# Nanobody recognition of a bacterial DUF4351 domain-containing protein

The starting design is a nanobody that sets its three binding loops against a largely helical surface of a bacterial DUF4351 domain-containing protein. Every structure and binding verdict here is a computed prediction, not a measurement.

Target sequence: MQITTSWMRQGIEQGIEREKTLILRQIKRKLGEINPALETKIMQLSIDDVEVLGEALFDFSTVEDLINWLNTLTA

Starting nanobody: QVQLQESGGGLVQPGGSLRLSCAASGFTLSFYRMSWVRQAPGEGREWVSDILYPYIRTYYADSVKGRFTIARDNVKNTLYLLMDSLKSDDTAVYYCARRNYDFDGGEETYYWGQGTQVTVSS

Numbering runs sequentially along each chain, not by an antibody scheme, and residues are the nanobody's unless assigned to the target.

In CDR1, Phe31 lies against target Asp59, Phe60, Asp65 and Trp69, while Tyr32 hydrogen-bonds to target Asp65. CDR2 covers target Asp49, Val52 and the C-terminal end. In CDR3, Arg98 forms a salt bridge with target Glu64, and Tyr101 and Phe103 add packing.

Design 1. Lysine stands in place of Tyr32, which hydrogen-bonds to target Asp65, and asparagine in place of Tyr101, which rests on target Asn71. Against the start, predicted binding is judged far worse. No reliable bound arrangement emerges, possibly because two aromatic packing surfaces vanish together.

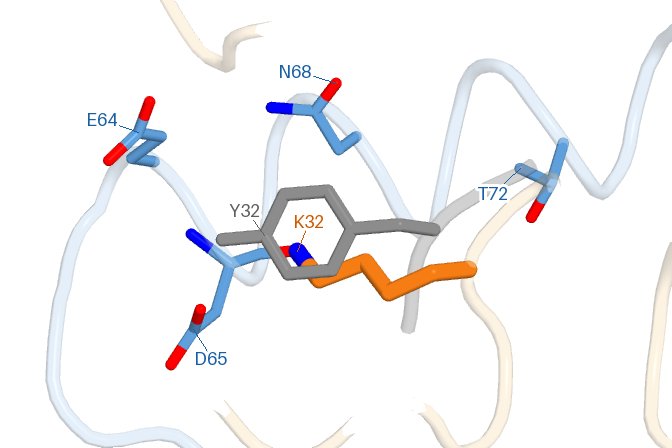
Lysine (orange) in place of Tyr32 (gray), overlaid on the earlier pose beside target Glu64, Asp65, Asn68 and Thr72 (blue). Only one of the repeated predictions is pictured each time, with dashes for its possible hydrogen bonds; the text goes by what most predictions agree on, which may be fewer bonds.

Design 2. This has histidine in place of Thr28 and glycine in place of Arg99, which graze target Asp59 and Asn68 respectively. In a word, the prediction is better, and both mutations carry forward. His28 settles against target Asp59, while Phe103 loses target Ile67. The added packing or the removal of a bulky arginine may help.

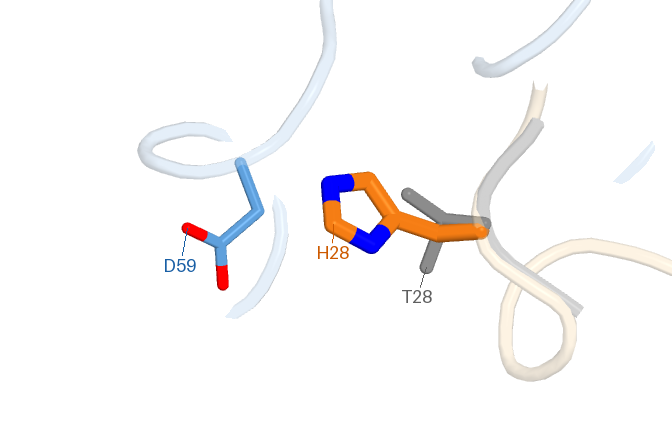
Histidine in place of Thr28, beside target Asp59.

Design 3. Glutamate comes in place of Tyr53, now only brushing target Thr72 and Leu73, and threonine in place of Gly105, which grazes target Asn71. In the model, the pair makes the nanobody stickier, and both are kept. Glu53 makes a backbone hydrogen bond to target Thr72, and Thr105 has no lasting contact. Phe103 regains target Ile67 while Tyr55 loses some packing, so the gain may reflect resettling loops.

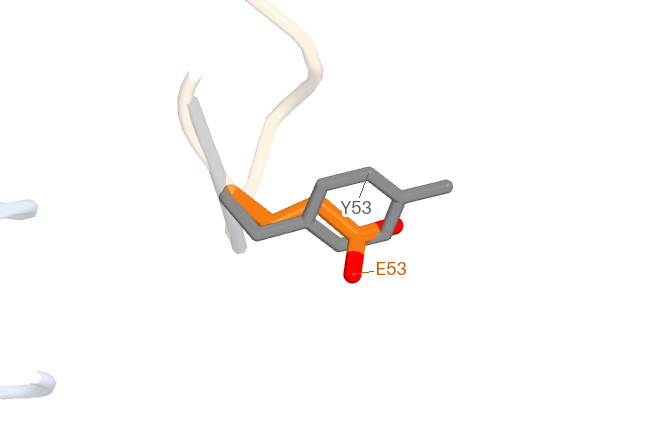
Glutamate in place of Tyr53, with no target residue near enough to draw.

Design 4. Aspartate appears in place of Pro54, which nestles among target Val52, Trp69 and Leu73, and lysine in place of Glu108, which skims target Asn71. The computed verdict: probably a far worse binder. The model finds no dependable placement, and burying a carboxylate in that hydrophobic patch is a likely cost.

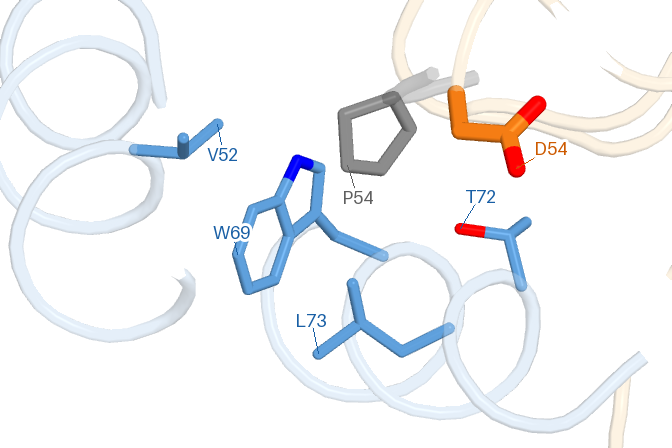
Aspartate in place of Pro54, overlaid on the earlier pose near target Val52, Trp69 and Leu73.

Design 5. Phenylalanine comes in place of Pro54 at that same patch, and valine in place of Phe103, which contacts target Asn35, Ala37, Leu38 and Ile67. With these mutations, the complex is expected to form far less readily. Its geometry is uncertain. A large ring may crowd the proline's site, while valine offers less packing surface.

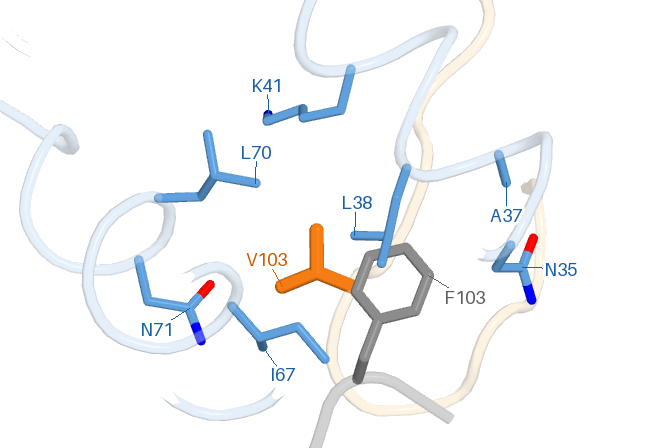
Valine in place of Phe103, near target Asn35, Ala37, Leu38 and Ile67.

Design 6. This has phenylalanine in place of Tyr55, which hydrogen-bonds to target Asp49 and touches target Val52, and valine in place of Asn100, which grazes target Glu64 and Asn68. Against the best design so far, modelled binding is judged far worse. Phe55 scarcely reaches target Asp49, and Leu52 loses target Ala75. The missing hydroxyl plausibly matters, though Val100 may contribute.

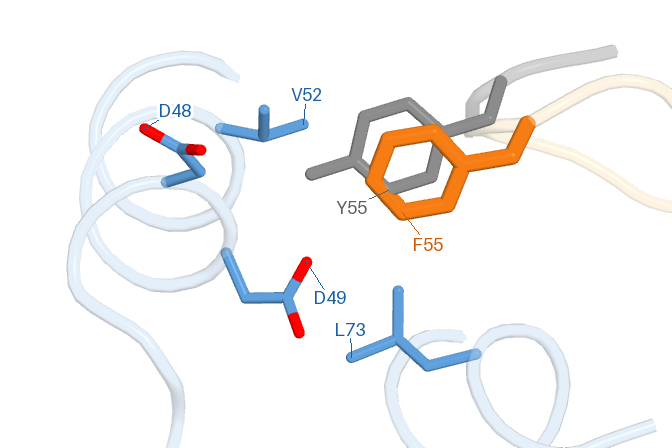
Phenylalanine in place of Tyr55, near target Asp48, Asp49, Val52 and Leu73.

Design 7. Serine stands in place of Arg33, which brushes target Thr72 and Ala75, methionine in place of Pro54 at the hydrophobic patch, and threonine in place of Tyr101 on target Asn71. Summed up, the prediction is far worse. No convincing complex results, perhaps because flexible methionine cannot shape CDR2 as proline does, although the three effects are inseparable.

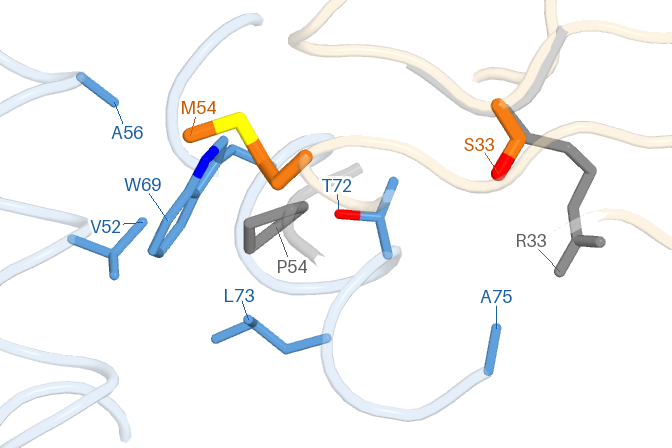
Methionine in place of Pro54 and serine in place of Arg33, overlaid on the earlier pose near target Val52, Trp69 and Thr72.

Design 8. Asparagine comes in place of Ser30, which grazes target Trp69, and leucine in place of Pro54, which presses against it. In the model, the nanobody becomes far less sticky. It finds no settled position, suggesting that hydrophobicity alone may not suffice at position 54.

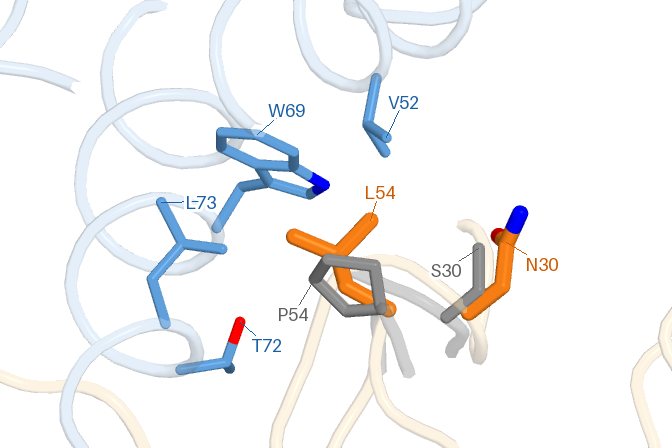
Leucine in place of Pro54 and asparagine in place of Ser30, overlaid on the earlier pose near target Val52, Trp69 and Leu73.

Design 9. Methionine appears in place of Tyr32, which engages target Asp65 and Asn68, and lysine in place of Arg57, which hydrogen-bonds to the target backbone at Thr72 and Ala75. The computed verdict: probably a much weaker binder. No trustworthy arrangement emerges. Methionine lacks the hydroxyl, and lysine may not span two backbone groups as arginine can.

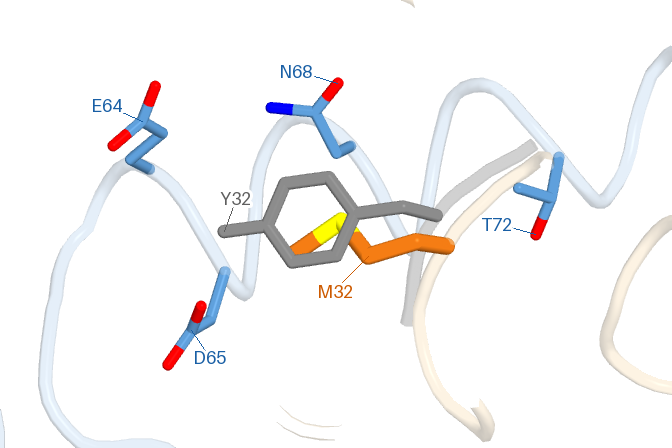
Methionine in place of Tyr32, overlaid on the earlier pose near target Asp65 and Asn68.

Design 10. This has isoleucine in place of Arg57, glutamine in place of Arg98 and phenylalanine in place of Tyr101. The old residues meet the target's terminal backbone, Glu64 and Asn71, respectively. The complex is predicted to form far less readily. Its contacts are unresolved, but losing both arginines' polar bonds is a plausible cause.

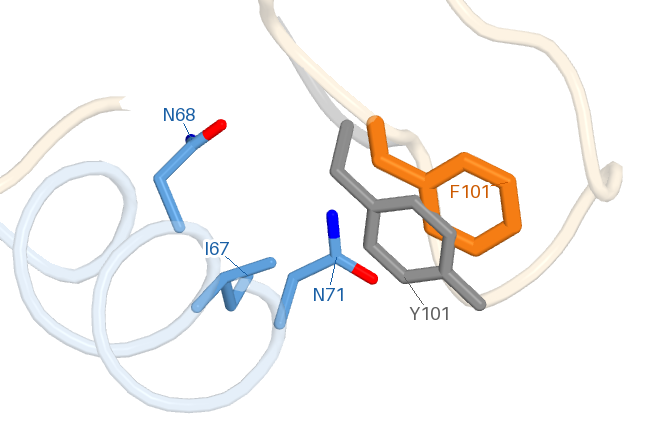
Phenylalanine in place of Tyr101, overlaid on the earlier pose near target Ile67, Asn68 and Asn71.

Design 11. Serine stands in place of the lightly engaged Arg33, threonine in place of Tyr55, partner of target Asp49, and phenylalanine in place of Tyr101 on target Asn71. Against the best design so far, predicted binding is judged far worse. The model cannot place the nanobody reliably, and threonine may be too short to reach the aspartate.

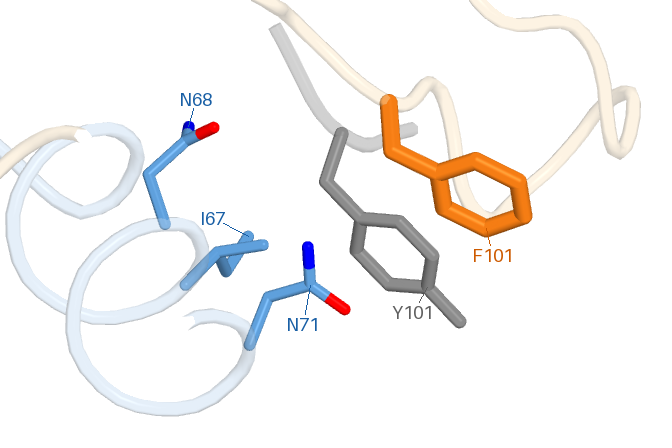
Phenylalanine in place of Tyr101, set onto the earlier pose beside target Ile67, Asn68 and Asn71.

Design 12. Glycine comes in place of Glu53, backbone-bonded to target Thr72, arginine in place of Tyr55, hydrogen-bonded to target Asp49, and aspartate in place of Phe103, which covers target Leu38 and its neighbours. In a word, the prediction is better, and all three carry forward. Arg55 forms a salt bridge with target Asp49, Gly53 only grazes target Thr72, and Asp103 retains just target Ile67. His28 renews its contact with target Asp59. The charge pair may outweigh the lost packing, though no design isolates it.

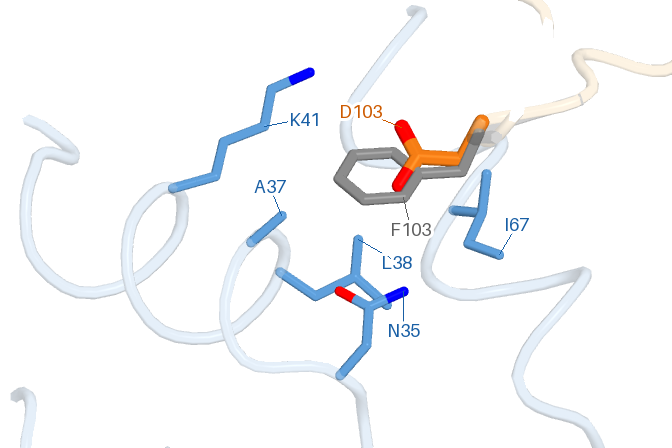
Aspartate in place of Phe103, near target Asn35, Leu38, Lys41 and Ile67.

Design 13. Threonine appears in place of His28, which rests on target Asp59, and leucine in place of Gly99, which brushes target Asn68. In the model, the nanobody is about as sticky as before, so design 12 stands. Both new residues make only glancing contacts, and Arg57 loses its bond to target Ala75. The histidine's packing seems dispensable, unless leucine compensates.

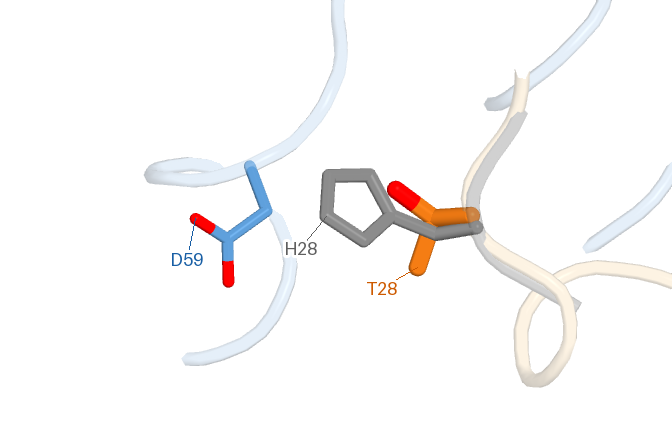
Threonine in place of His28, beside target Asp59.

Design 14. This has glutamine in place of Arg33, which skims target Thr72 and Ala75, and arginine in place of Pro54 at the hydrophobic patch. The computed verdict: probably a far worse binder. Gln33 remains marginal, while Arg54 keeps target Val52 but loses target Trp69 and Leu73. A long, charged side chain apparently fits this patch poorly.

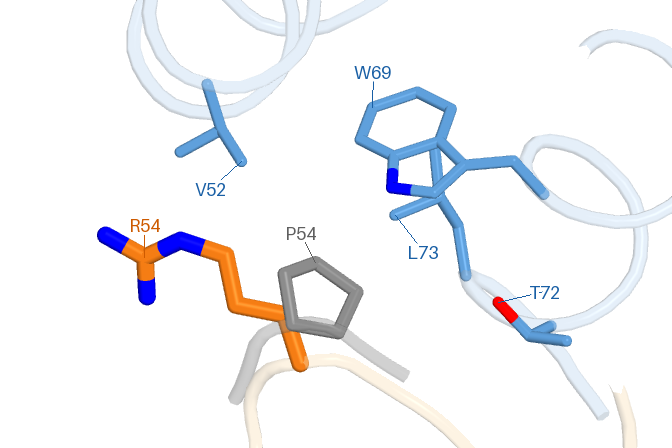
Arginine in place of Pro54, near target Val52, Trp69 and Leu73.

Design 15. Alanine stands in place of Gly53, which grazes target Thr72, tyrosine in place of Arg55, paired with target Asp49, and arginine in place of Asn100, now hydrogen-bonded to target Glu64. The complex is expected to form far less readily. Ala53 gains a backbone hydrogen bond and Tyr55 recovers its starting contacts, but Arg100 hardly engages and Leu52 loses target Thr72. Giving up the salt bridge and the asparagine's bond probably outweighs those gains.

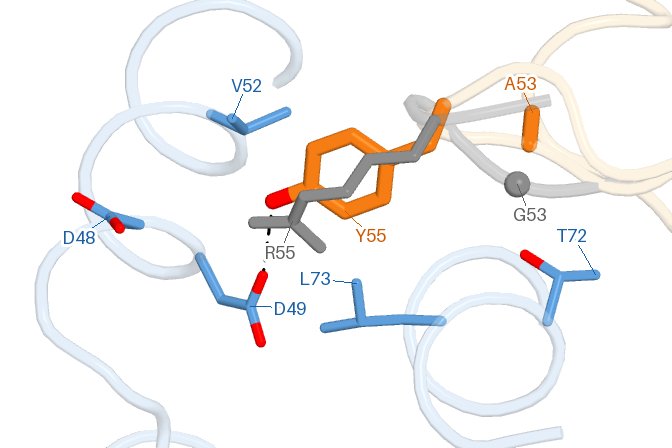
Tyrosine in place of Arg55 and alanine in place of Gly53, near target Asp49, Val52 and Thr72.

Design 16. Histidine comes in place of Tyr59, which brushes target Ala75, and tryptophan in place of Tyr101, which contacts target Asn68 and Asn71. Against the best design so far, predicted binding is judged about equivalent, and neither mutation is kept. Trp101 preserves the backbone hydrogen bond and packing, suggesting that another aromatic can serve. His59 has no stable contact, and a new salt bridge from Asp103 to target Lys41 brings no evident net gain.

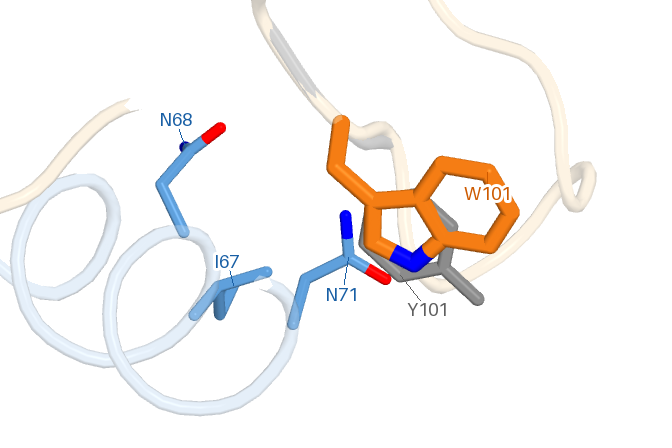
Tryptophan in place of Tyr101, near target Ile67, Asn68 and Asn71.

Design 17. Lysine appears in place of the marginal Arg33, leucine in place of Arg57, bonded to the target's terminal backbone, and aspartate in place of Tyr101 on target Asn71. Summed up, the prediction is far worse. Lys33 stays marginal and Asp101 adds a hydrogen bond to target Asn71, but Leu57 merely leans on target Ala75, and Pro54 loses target Trp69. The missing Arg57 hydrogen bonds are a likely cost.

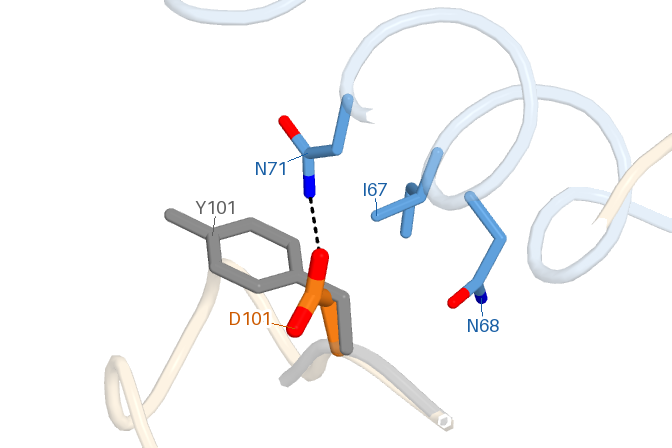
Aspartate in place of Tyr101, near target Ile67, Asn68 and Asn71.

Design 12 is the best overall, with predicted binding far better than the start. It differs by His28, Gly53, Arg55, Gly99, Asp103 and Thr105.

Final nanobody: QVQLQESGGGLVQPGGSLRLSCAASGFHLSFYRMSWVRQAPGEGREWVSDILGPRIRTYYADSVKGRFTIARDNVKNTLYLLMDSLKSDDTAVYYCARGNYDDDTGEETYYWGQGTQVTVSS

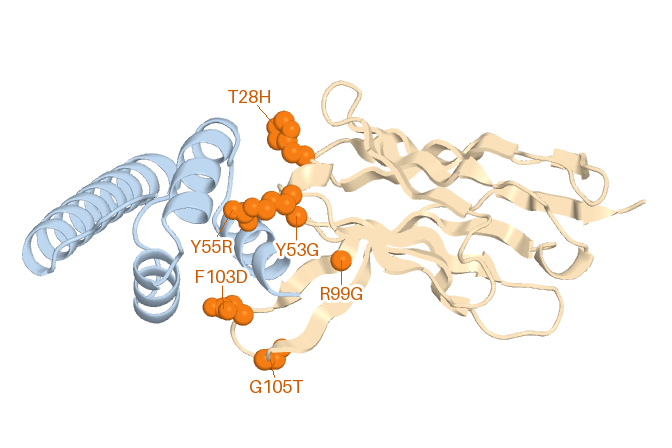
The final complex, with the target pale blue, the nanobody pale orange and side chains that differ from the start as orange spheres.

The predictions favor a snug core surrounded by polar partners. Phe31, never varied, and Pro54 pack around target Trp69, while Tyr32 offers a ring and a hydroxyl to target Asp65. Arg55 pairs with target Asp49, Arg98 and Asn100 engage target Glu64, and Arg57 holds the target's terminal backbone. Position 101 accepts tyrosine or tryptophan, and positions 28, 53, 99 and 103 appear more permissive.

Because mutations always come in groups, each individual preference is an inference. With that caution, the predictions argue against charged or larger residues at position 54, against replacing Tyr32 or Arg57, and against side chains at 55 and 100 that fail to bond with the target's carboxylates.